# An antibody Fv against a TRASH domain protein, substitution by substitution

The target is a TRASH domain-containing protein from the Parcubacteria group: MENKSKIKSLVKKLIKFGFSVKLKTSGQKDPVCGMQATDAITYTYKSQAYFFCSDHCREQFEKEPERYIPK

The starting binder is an antibody Fv: VH: EVQLVESGGGLVQPGGSLRLSCAASGFTFSEYGMNWVRQAPGKGLEWVGQISIEANSYTTHYAESVKGRFTISRDDSKNSLYLQMNSLKTEDTAVYYCARDTQGRRIHIRYWGQGTTVTVSS VL: DIVMTQTPLSLSVTPGQPASISCKSSQSLVDSHGVNLLNWVLQKPGQSPQRLIYEAPYRSSGVPDRFSGSGSGTDFTLKISRVEAEDVGVYYCMQSVNLVTFGQGTKLEIK

Computed backbone of the complex, before any changes:
Amino acid sequence: MENKSKIKSLVKKLIKFGFSVKLKTSGQKDPVCGMQATDAITYTYKSQAYFFCSDHCREQFEKEPERYIPK
Amino acid sequence: EVQLVESGGGLVQPGGSLRLSCAASGFTFSEYGMNWVRQAPGKGLEWVGQISIEANSYTTHYAESVKGRFTISRDDSKNSLYLQMNSLKTEDTAVYYCARDTQGRRIHIRYWGQGTTVTVSS
Amino acid sequence: DIVMTQTPLSLSVTPGQPASISCKSSQSLVDSHGVNLLNWVLQKPGQSPQRLIYEAPYRSSGVPDRFSGSGSGTDFTLKISRVEAEDVGVYYCMQSVNLVTFGQGTKLEIK
Repeated sequence: MENKSKIKSLVKKLIKFGFSVKLKTSGQKDPVCGMQATDAITYTYKSQAYFFCSDHCREQFEKEPERYIPK
Repeated sequence: EVQLVESGGGLVQPGGSLRLSCAASGFTFSEYGMNWVRQAPGKGLEWVGQISIEANSYTTHYAESVKGRFTISRDDSKNSLYLQMNSLKTEDTAVYYCARDTQGRRIHIRYWGQGTTVTVSS
Repeated sequence: DIVMTQTPLSLSVTPGQPASISCKSSQSLVDSHGVNLLNWVLQKPGQSPQRLIYEAPYRSSGVPDRFSGSGSGTDFTLKISRVEAEDVGVYYCMQSVNLVTFGQGTKLEIK
């Protein structure tokens, strides 16, 4: 319940900035390891939010974002 | 590059008050949780408290040793973190470090400032 | 509160020899995703602390391969395969599962 409320708050904040960006929620996979992500670990790249299962995966993504982004 | 610069330390008498500041640069300050960590002379590191981001309603947490006496705040428009210290005790004498979490709501200290010294003495 | 206990509290090591520091927590440091929220922080003489290792085994950028972290749950170890003069300082383990708690620190000296 509270996690869903915080996700909705984050989505509303992004919409408030006037971005029509498709928000990747905590229901998505970590782009580095493929495991279930958490909405507590995030990184924004080219105006798109990504979510991770661990800070290790996030730091790998930070170093080489394009390596882990599907075409 | 991430930079965190603390200021506002000094000499204060027991029972007094002092406000520390931490100026942040090199990153989007509003996206990161922020911590205060202190180190008494000749002693180890002690976590003081943390303030989260707007997405987590700026929730704060404090170590029991400072709860009710210290208040952490932030001003995202000024890229600044603050520590208001009231009812100071001699055991609050320490170097105070500003420390940044990783991005998001998670407490995970990654970067440290240079420290500012607070001396509480008669 | 999670109590972090380091052993030893002081080490004196001949250059080129290995060093090992133990960190034990009063509670499991594993989060809901199976990640160990255990970091190692180094404070060199006269400097601010710096993150050395995070999430148990992972080295921060720029940290030499001679540093390795291991362990899980409540028992963690930092090893230095060959100690060099630049490794002197105080090593702290740190948990962030429930708020933040540091170990007492281990002072590493060259003998």

Binder residues carry H: for the heavy chain or L: for the light chain, and target residues have no prefix. Numbering is sequential along each chain and follows no antibody scheme.

The site includes a strand (Ile41 to Thr44), nearby loop residues (Gln36, Thr38 to Ala40, Cys53 and Ser54) and a helical patch (Asp55, His56, Arg58 and Glu59). CDR-H3 reaches from strand to helix, while the light chain meets the helix and loops. All structures and binding outcomes here are computed, and none has been measured.

## CDR-H3 across the strand and helix

H:Gln103 rests against Thr42 and Tyr43, while H:Arg105 forms a salt bridge with Asp39 and meets Ala40 through packing and a backbone hydrogen bond. Does the H:Q103E/H:R105S mutant bind more tightly than the starting design?

No, predicted binding is weaker, and the start is retained. The mutant has no reliable pose to inspect. Removing a positive charge and adding a negative one may suit this acidic site poorly, but the two effects cannot be separated.

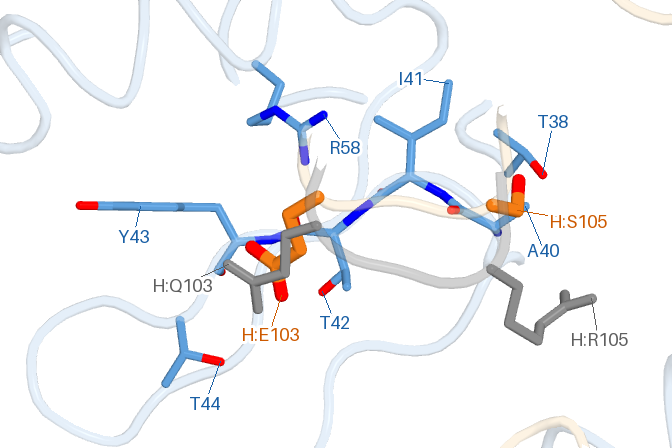
H:Q103E/H:R105S is laid onto the earlier pose near Ala40, Thr42 and Tyr43, with old side chains gray, new ones orange and target residues blue. Each close-up shows one of several predicted models, with close polar atoms joined by dashes; the text goes by what most predictions agree on, which may be fewer bonds.

H:Ser52 in CDR-H2 makes no lasting target contact, whereas H:His108 in CDR-H3 touches Asp55 and hydrogen-bonds to it. If H:S52L/H:H108T were made, would binding suffer?

No, it is predicted to improve, and both substitutions are kept. H:Leu52 stays clear of the target, and H:Thr108 preserves the histidine's contacts. H:Arg106 gains a backbone hydrogen bond with Ala40, while H:Thr102 lets go of Asp55. A smaller residue at H:108 may help the loop settle, though either substitution could be responsible.

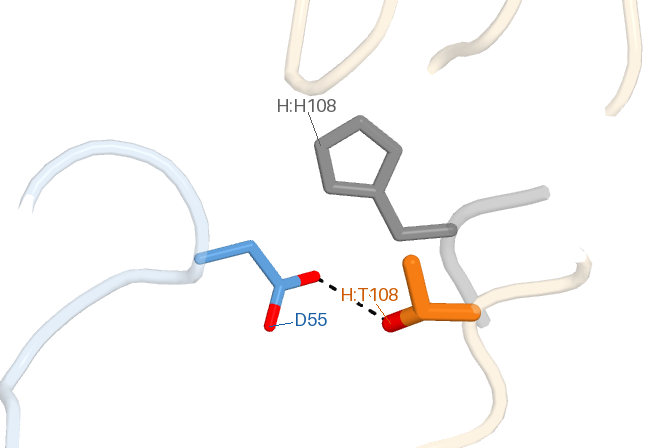
H:H108T is shown beside Asp55.

## The light chain at the helix, and CDR-H3 alongside

The framework residue L:Tyr54 lies across Asp55, His56 and Glu59 and hydrogen-bonds to Glu59. How would you sum up the consequence of L:Y54D?

Predicted binding is greatly reduced relative to the best design so far, so the mutant is dropped. No dependable pose emerges. Aspartate is probably too short to cover this patch, and it would bring a negative charge close to two others.

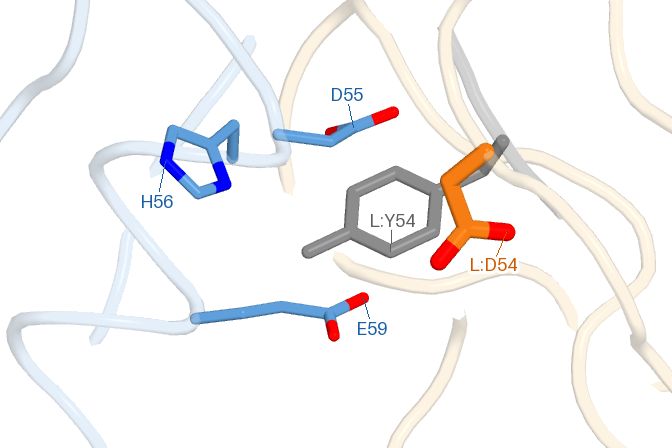
L:Y54D is overlaid on the earlier pose with Asp55, His56 and Glu59.

Nearby in CDR-L2, L:Tyr58 leans on His56. What does L:Y58S do to the bound state?

The modelled complex is strongly destabilised, and tyrosine stays. The mutant cannot be placed with confidence, but serine presumably lacks the reach and surface to cover the histidine ring.

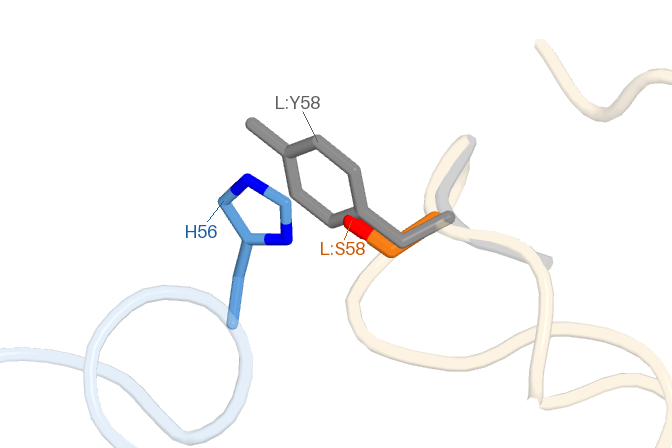
L:Y58S is overlaid on the earlier pose beside His56.

L:Ser96 in CDR-L3 has no consistent contact with the target. Is L:S96N better, worse or a tie?

It is predicted to be better and joins the best design so far. The asparagine also stays off the target. Elsewhere, Arg58 loses hydrogen bonds to H:Thr102 and the H:Gln103 backbone, and Asp55 loses its hydrogen bond to H:Thr108. These contacts do not explain the gain.

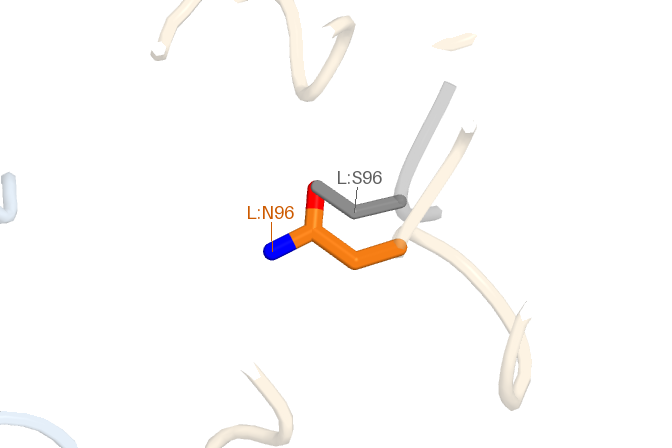
L:S96N is shown with no target residue near enough to draw.

H:R105H/L:Y58Q changes both the arginine that holds Asp39 and Ala40 and the tyrosine against His56. Is it an upgrade or a downgrade?

The prediction is a large downgrade, and neither substitution is kept. There is no trustworthy pose. Histidine is shorter than arginine and mostly neutral, and glutamine has no ring, so two separate parts of the interface may loosen together.

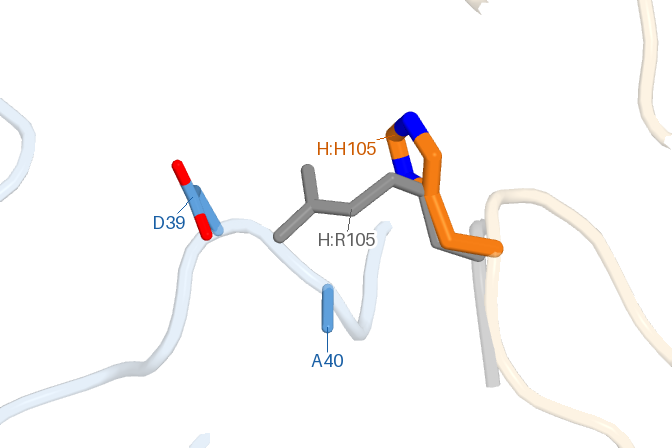
H:R105H is laid onto the earlier pose near Asp39 and Ala40.

Now take L:Y58Q alone, replacing only the ring against His56. Does this mutant bind more tightly than the best design so far?

No, computed binding is weaker, and it is set aside. Glutamine touches His56 and hydrogen-bonds to it, and L:Tyr54 gains a hydrogen bond there too. However, L:His33 leaves Thr38 and L:Val35 leaves Ser54. The added polar contacts seem a poor exchange for the tyrosine. Since this loss is milder than the pair's, H:R105H probably did harm in that combination.

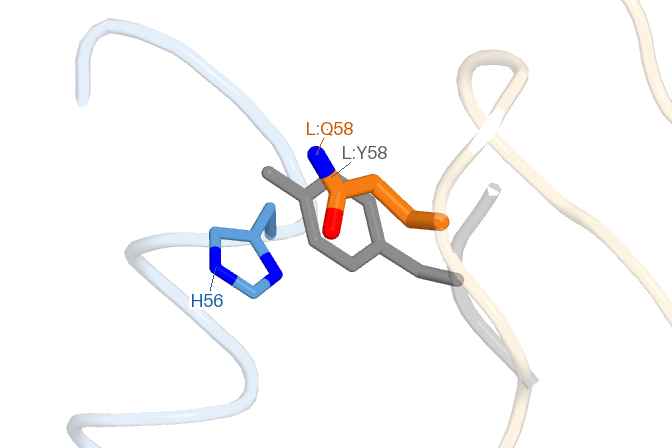
L:Y58Q is shown beside His56.

Back in CDR-H3, H:Arg106 lies against Ile41. Would binding suffer with H:R106I?

Yes, it is predicted to suffer badly, so arginine remains. Pairing two isoleucines sounds reasonable, yet no reliable pose results. A short, branched side chain may fail to reproduce arginine's long, flexible contact, and the lost positive charge may also matter.

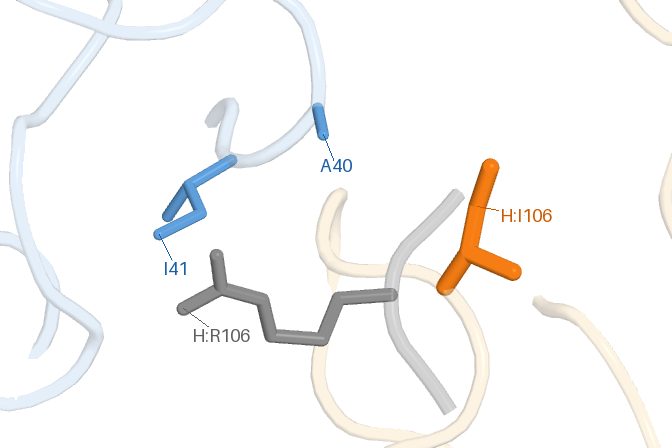
H:R106I is overlaid on the earlier pose with Ala40 and Ile41.

L:Y54L replaces the tyrosine that covers Asp55, His56 and Glu59 and hydrogen-bonds to Glu59. What, in brief, happens to binding?

It is essentially unaltered in the prediction, and the best design so far keeps tyrosine. Leucine still presses on Asp55 and His56 but gives up Glu59. Taken with the aspartate result, this suggests that uncharged bulk matters more here than the hydrogen bond.

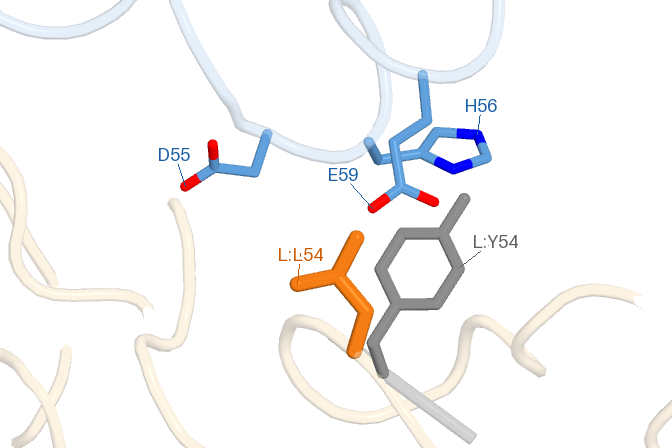
L:Y54L is shown with Asp55, His56 and Glu59.

## The target's loops and the surrounding CDRs

L:Val35 in CDR-L1 touches Ser54, close to where L:Tyr58 meets His56. How would you characterise the impact of L:V35L/L:Y58I on the bound state?

The computed complex is destabilised, and the pair is discarded. Each new residue keeps its predecessor's partner. The heavy chain gains contacts with Tyr43, Asp55 and Glu59, but L:His33 loses its hydrogen bond to the Gln36 backbone and its contact with Cys53. A disturbed CDR-L1 or the missing ring at L:58 could account for the loss.

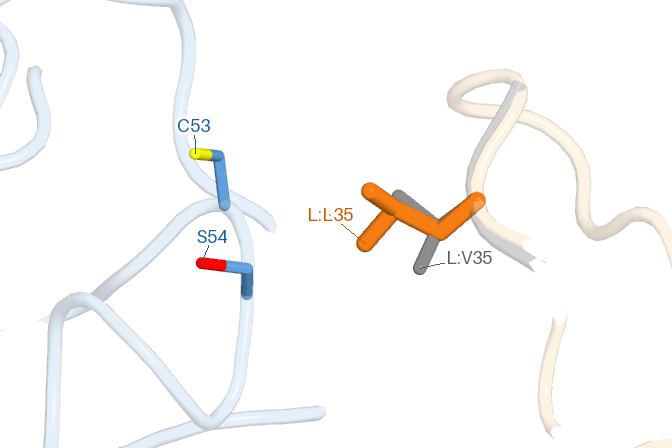
L:V35L appears near Cys53 and Ser54, with the old binder laid onto the new pose.

H:R105Y removes the charge that pairs with Asp39, at a position that also touches Ala40 and bonds to its backbone. Would you call it better, worse or a tie?

The prediction is roughly a tie, so arginine stays. Tyrosine lies against Asp39 and Ala40 and preserves the backbone hydrogen bond. Packing by a large side chain can apparently stand in for the salt bridge.

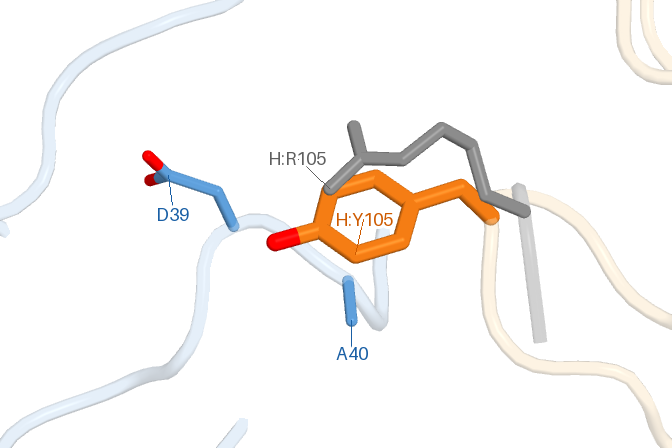
H:R105Y is shown with Asp39 and Ala40.

Neither H:Ile53 in CDR-H2 nor L:Ala56 in CDR-L2 makes a persistent target contact. Is H:I53T/L:A56V a step up or a step down?

It is a predicted step up, and both are carried forward. The new residues also stay off the target, but H:Gln103 now touches Tyr43, and H:Thr108 packs against Asp55 and hydrogen-bonds to it. L:His33 loses Thr38. An indirect adjustment of the loops is plausible, with neither substitution singled out.

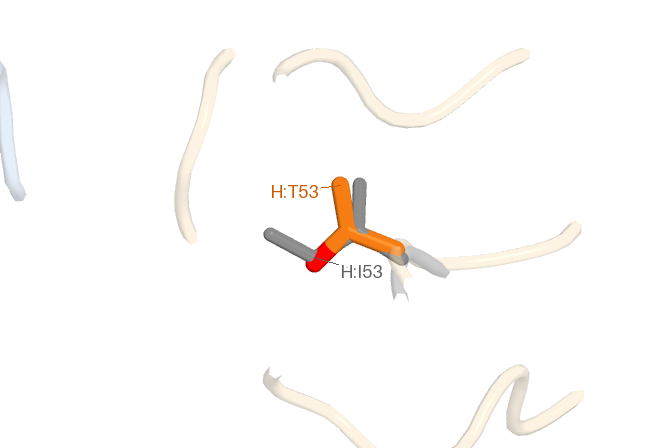
H:I53T is shown with the old binder laid onto the new pose and no target residue close enough to draw.

H:R105S/L:V97Y shortens the arginine at Asp39 and Ala40 and enlarges a CDR-L3 valine that has no regular target contact. Does it bind more tightly than the best design so far?

No, binding is expected to weaken, and the mutant is dropped. H:Ser105 keeps only the backbone hydrogen bond with Ala40, and L:Tyr97 finds no target partner. Serine offers neither charge nor packing, a likely cost, although the light-chain substitution may contribute.

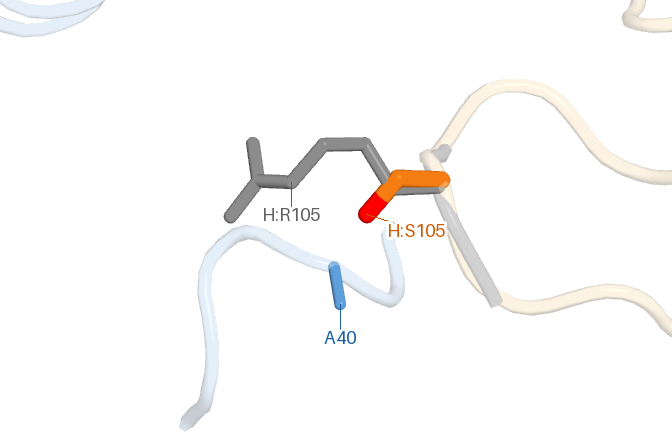
H:R105S appears beside Ala40, with the old binder laid onto the new pose.

L:His33 in CDR-L1 hydrogen-bonds to the Gln36 backbone and touches Cys53, while H:Arg105 still holds Asp39 and Ala40. Would H:R105F/L:H33D hurt binding?

Yes, predicted binding falls sharply, and neither is adopted. The pose shifts: L:Asp33 forms salt bridges with Lys22 and Lys24, and H:Phe105 reaches Val11 and Ile15 while still meeting Asp39 and Ala40. These new contacts apparently do not repay the displacement. The earlier tolerance of tyrosine at H:105 casts suspicion on L:H33D without proving it responsible.

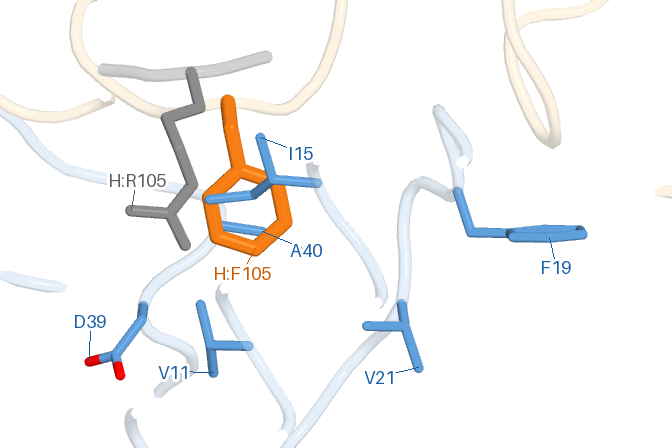
H:R105F is shown among Val11, Ile15, Phe19, Val21, Asp39 and Ala40.

## CDR-H3 at Asp55 and along the strand

H:Thr108 sits against Asp55 and hydrogen-bonds to it. How would you summarise the effect of H:T108S, which removes a methyl group?

Predicted binding is enhanced, and serine is kept. It only grazes Asp55, Arg58 and Glu59, and H:Arg110 is no longer close to the like-charged Arg58. Less crowding and repulsion may outweigh the lost hydrogen bond, which also fits the earlier move from histidine to threonine.

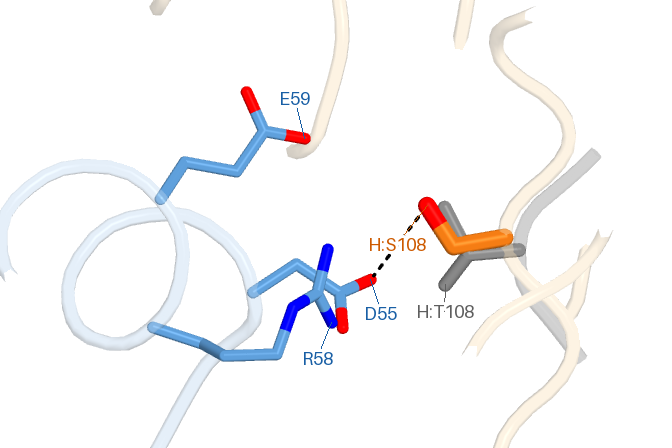
H:T108S is shown with Asp55, Arg58 and Glu59.

H:Gln103 now rests on Thr42 and Tyr43 and hydrogen-bonds to the backbone and side chain of Thr44, while L:Tyr58 covers His56. How does H:Q103E/L:Y58F affect the bound state?

It is greatly destabilised in the prediction, and the pair is rejected. H:Glu103 keeps the glutamine's contacts and adds packing on Thr44, and L:Phe58 still meets His56, so the contacts leave the loss unexplained. The added negative charge is a candidate, since both mutants carrying it fare worse, but the missing hydroxyl cannot be excluded.

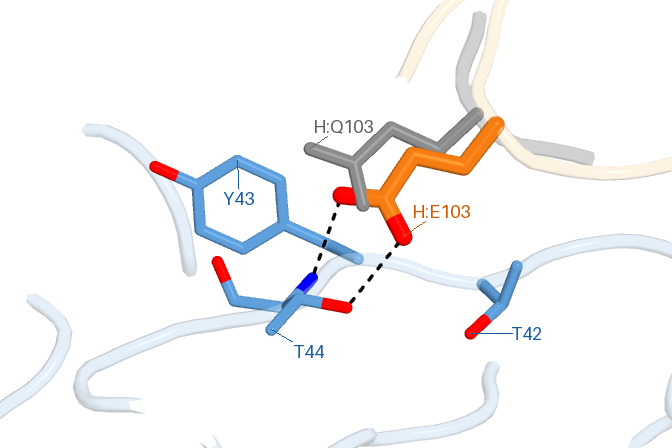
H:Q103E is shown with Thr42, Tyr43 and Thr44.

## The whole interface

The best design overall carries H:S52L/H:I53T/H:H108S/L:A56V/L:S96N: VH: EVQLVESGGGLVQPGGSLRLSCAASGFTFSEYGMNWVRQAPGKGLEWVGQILTEANSYTTHYAESVKGRFTISRDDSKNSLYLQMNSLKTEDTAVYYCARDTQGRRISIRYWGQGTTVTVSS VL: DIVMTQTPLSLSVTPGQPASISCKSSQSLVDSHGVNLLNWVLQKPGQSPQRLIYEVPYRSSGVPDRFSGSGSGTDFTLKISRVEAEDVGVYYCMQNVNLVTFGQGTKLEIK

It is predicted to bind far better than the start, with moderate confidence in the modelled interface.

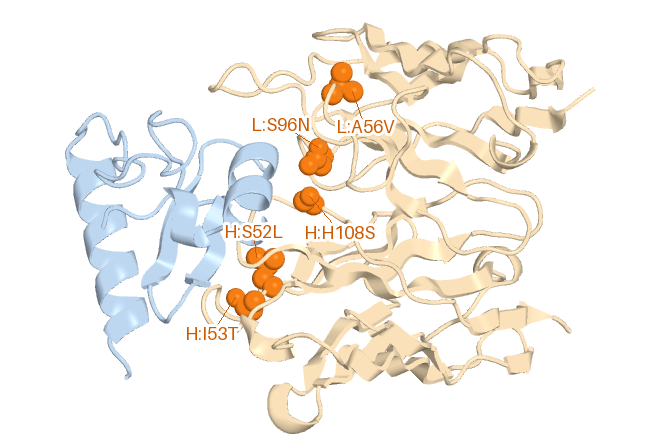
The final complex shows the target in pale blue, the binder in pale orange and the side chains that differ from the start as orange spheres.

Along the strand and its adjoining loop, the predictions favor neutral glutamine at H:103, arginine or tyrosine at H:105, and arginine at H:106 against Ile41. The backbones of H:105 and H:106 pair with Ala40. Histidine at L:33 holds the loops at Gln36, Thr38 and Cys53.

At the helix, they favor uncharged bulk at L:54, either tyrosine or leucine, with tyrosine at L:58 over His56 and a small serine at H:108. H:Arg110 and L:Arg51 form salt bridges with Glu59, and L:Glu55 hydrogen-bonds to the backbone of Asp55 and His56, though no mutant tests these positions. Residues outside direct contact also deserve attention, as asparagine at L:96 shows.

The predictions disfavor trading L:Tyr58 for a smaller polar residue or H:Arg106 for isoleucine. They also argue against adding acidic residues at the interface: every mutant that does so fares worse, although only L:Y54D tests such a charge alone.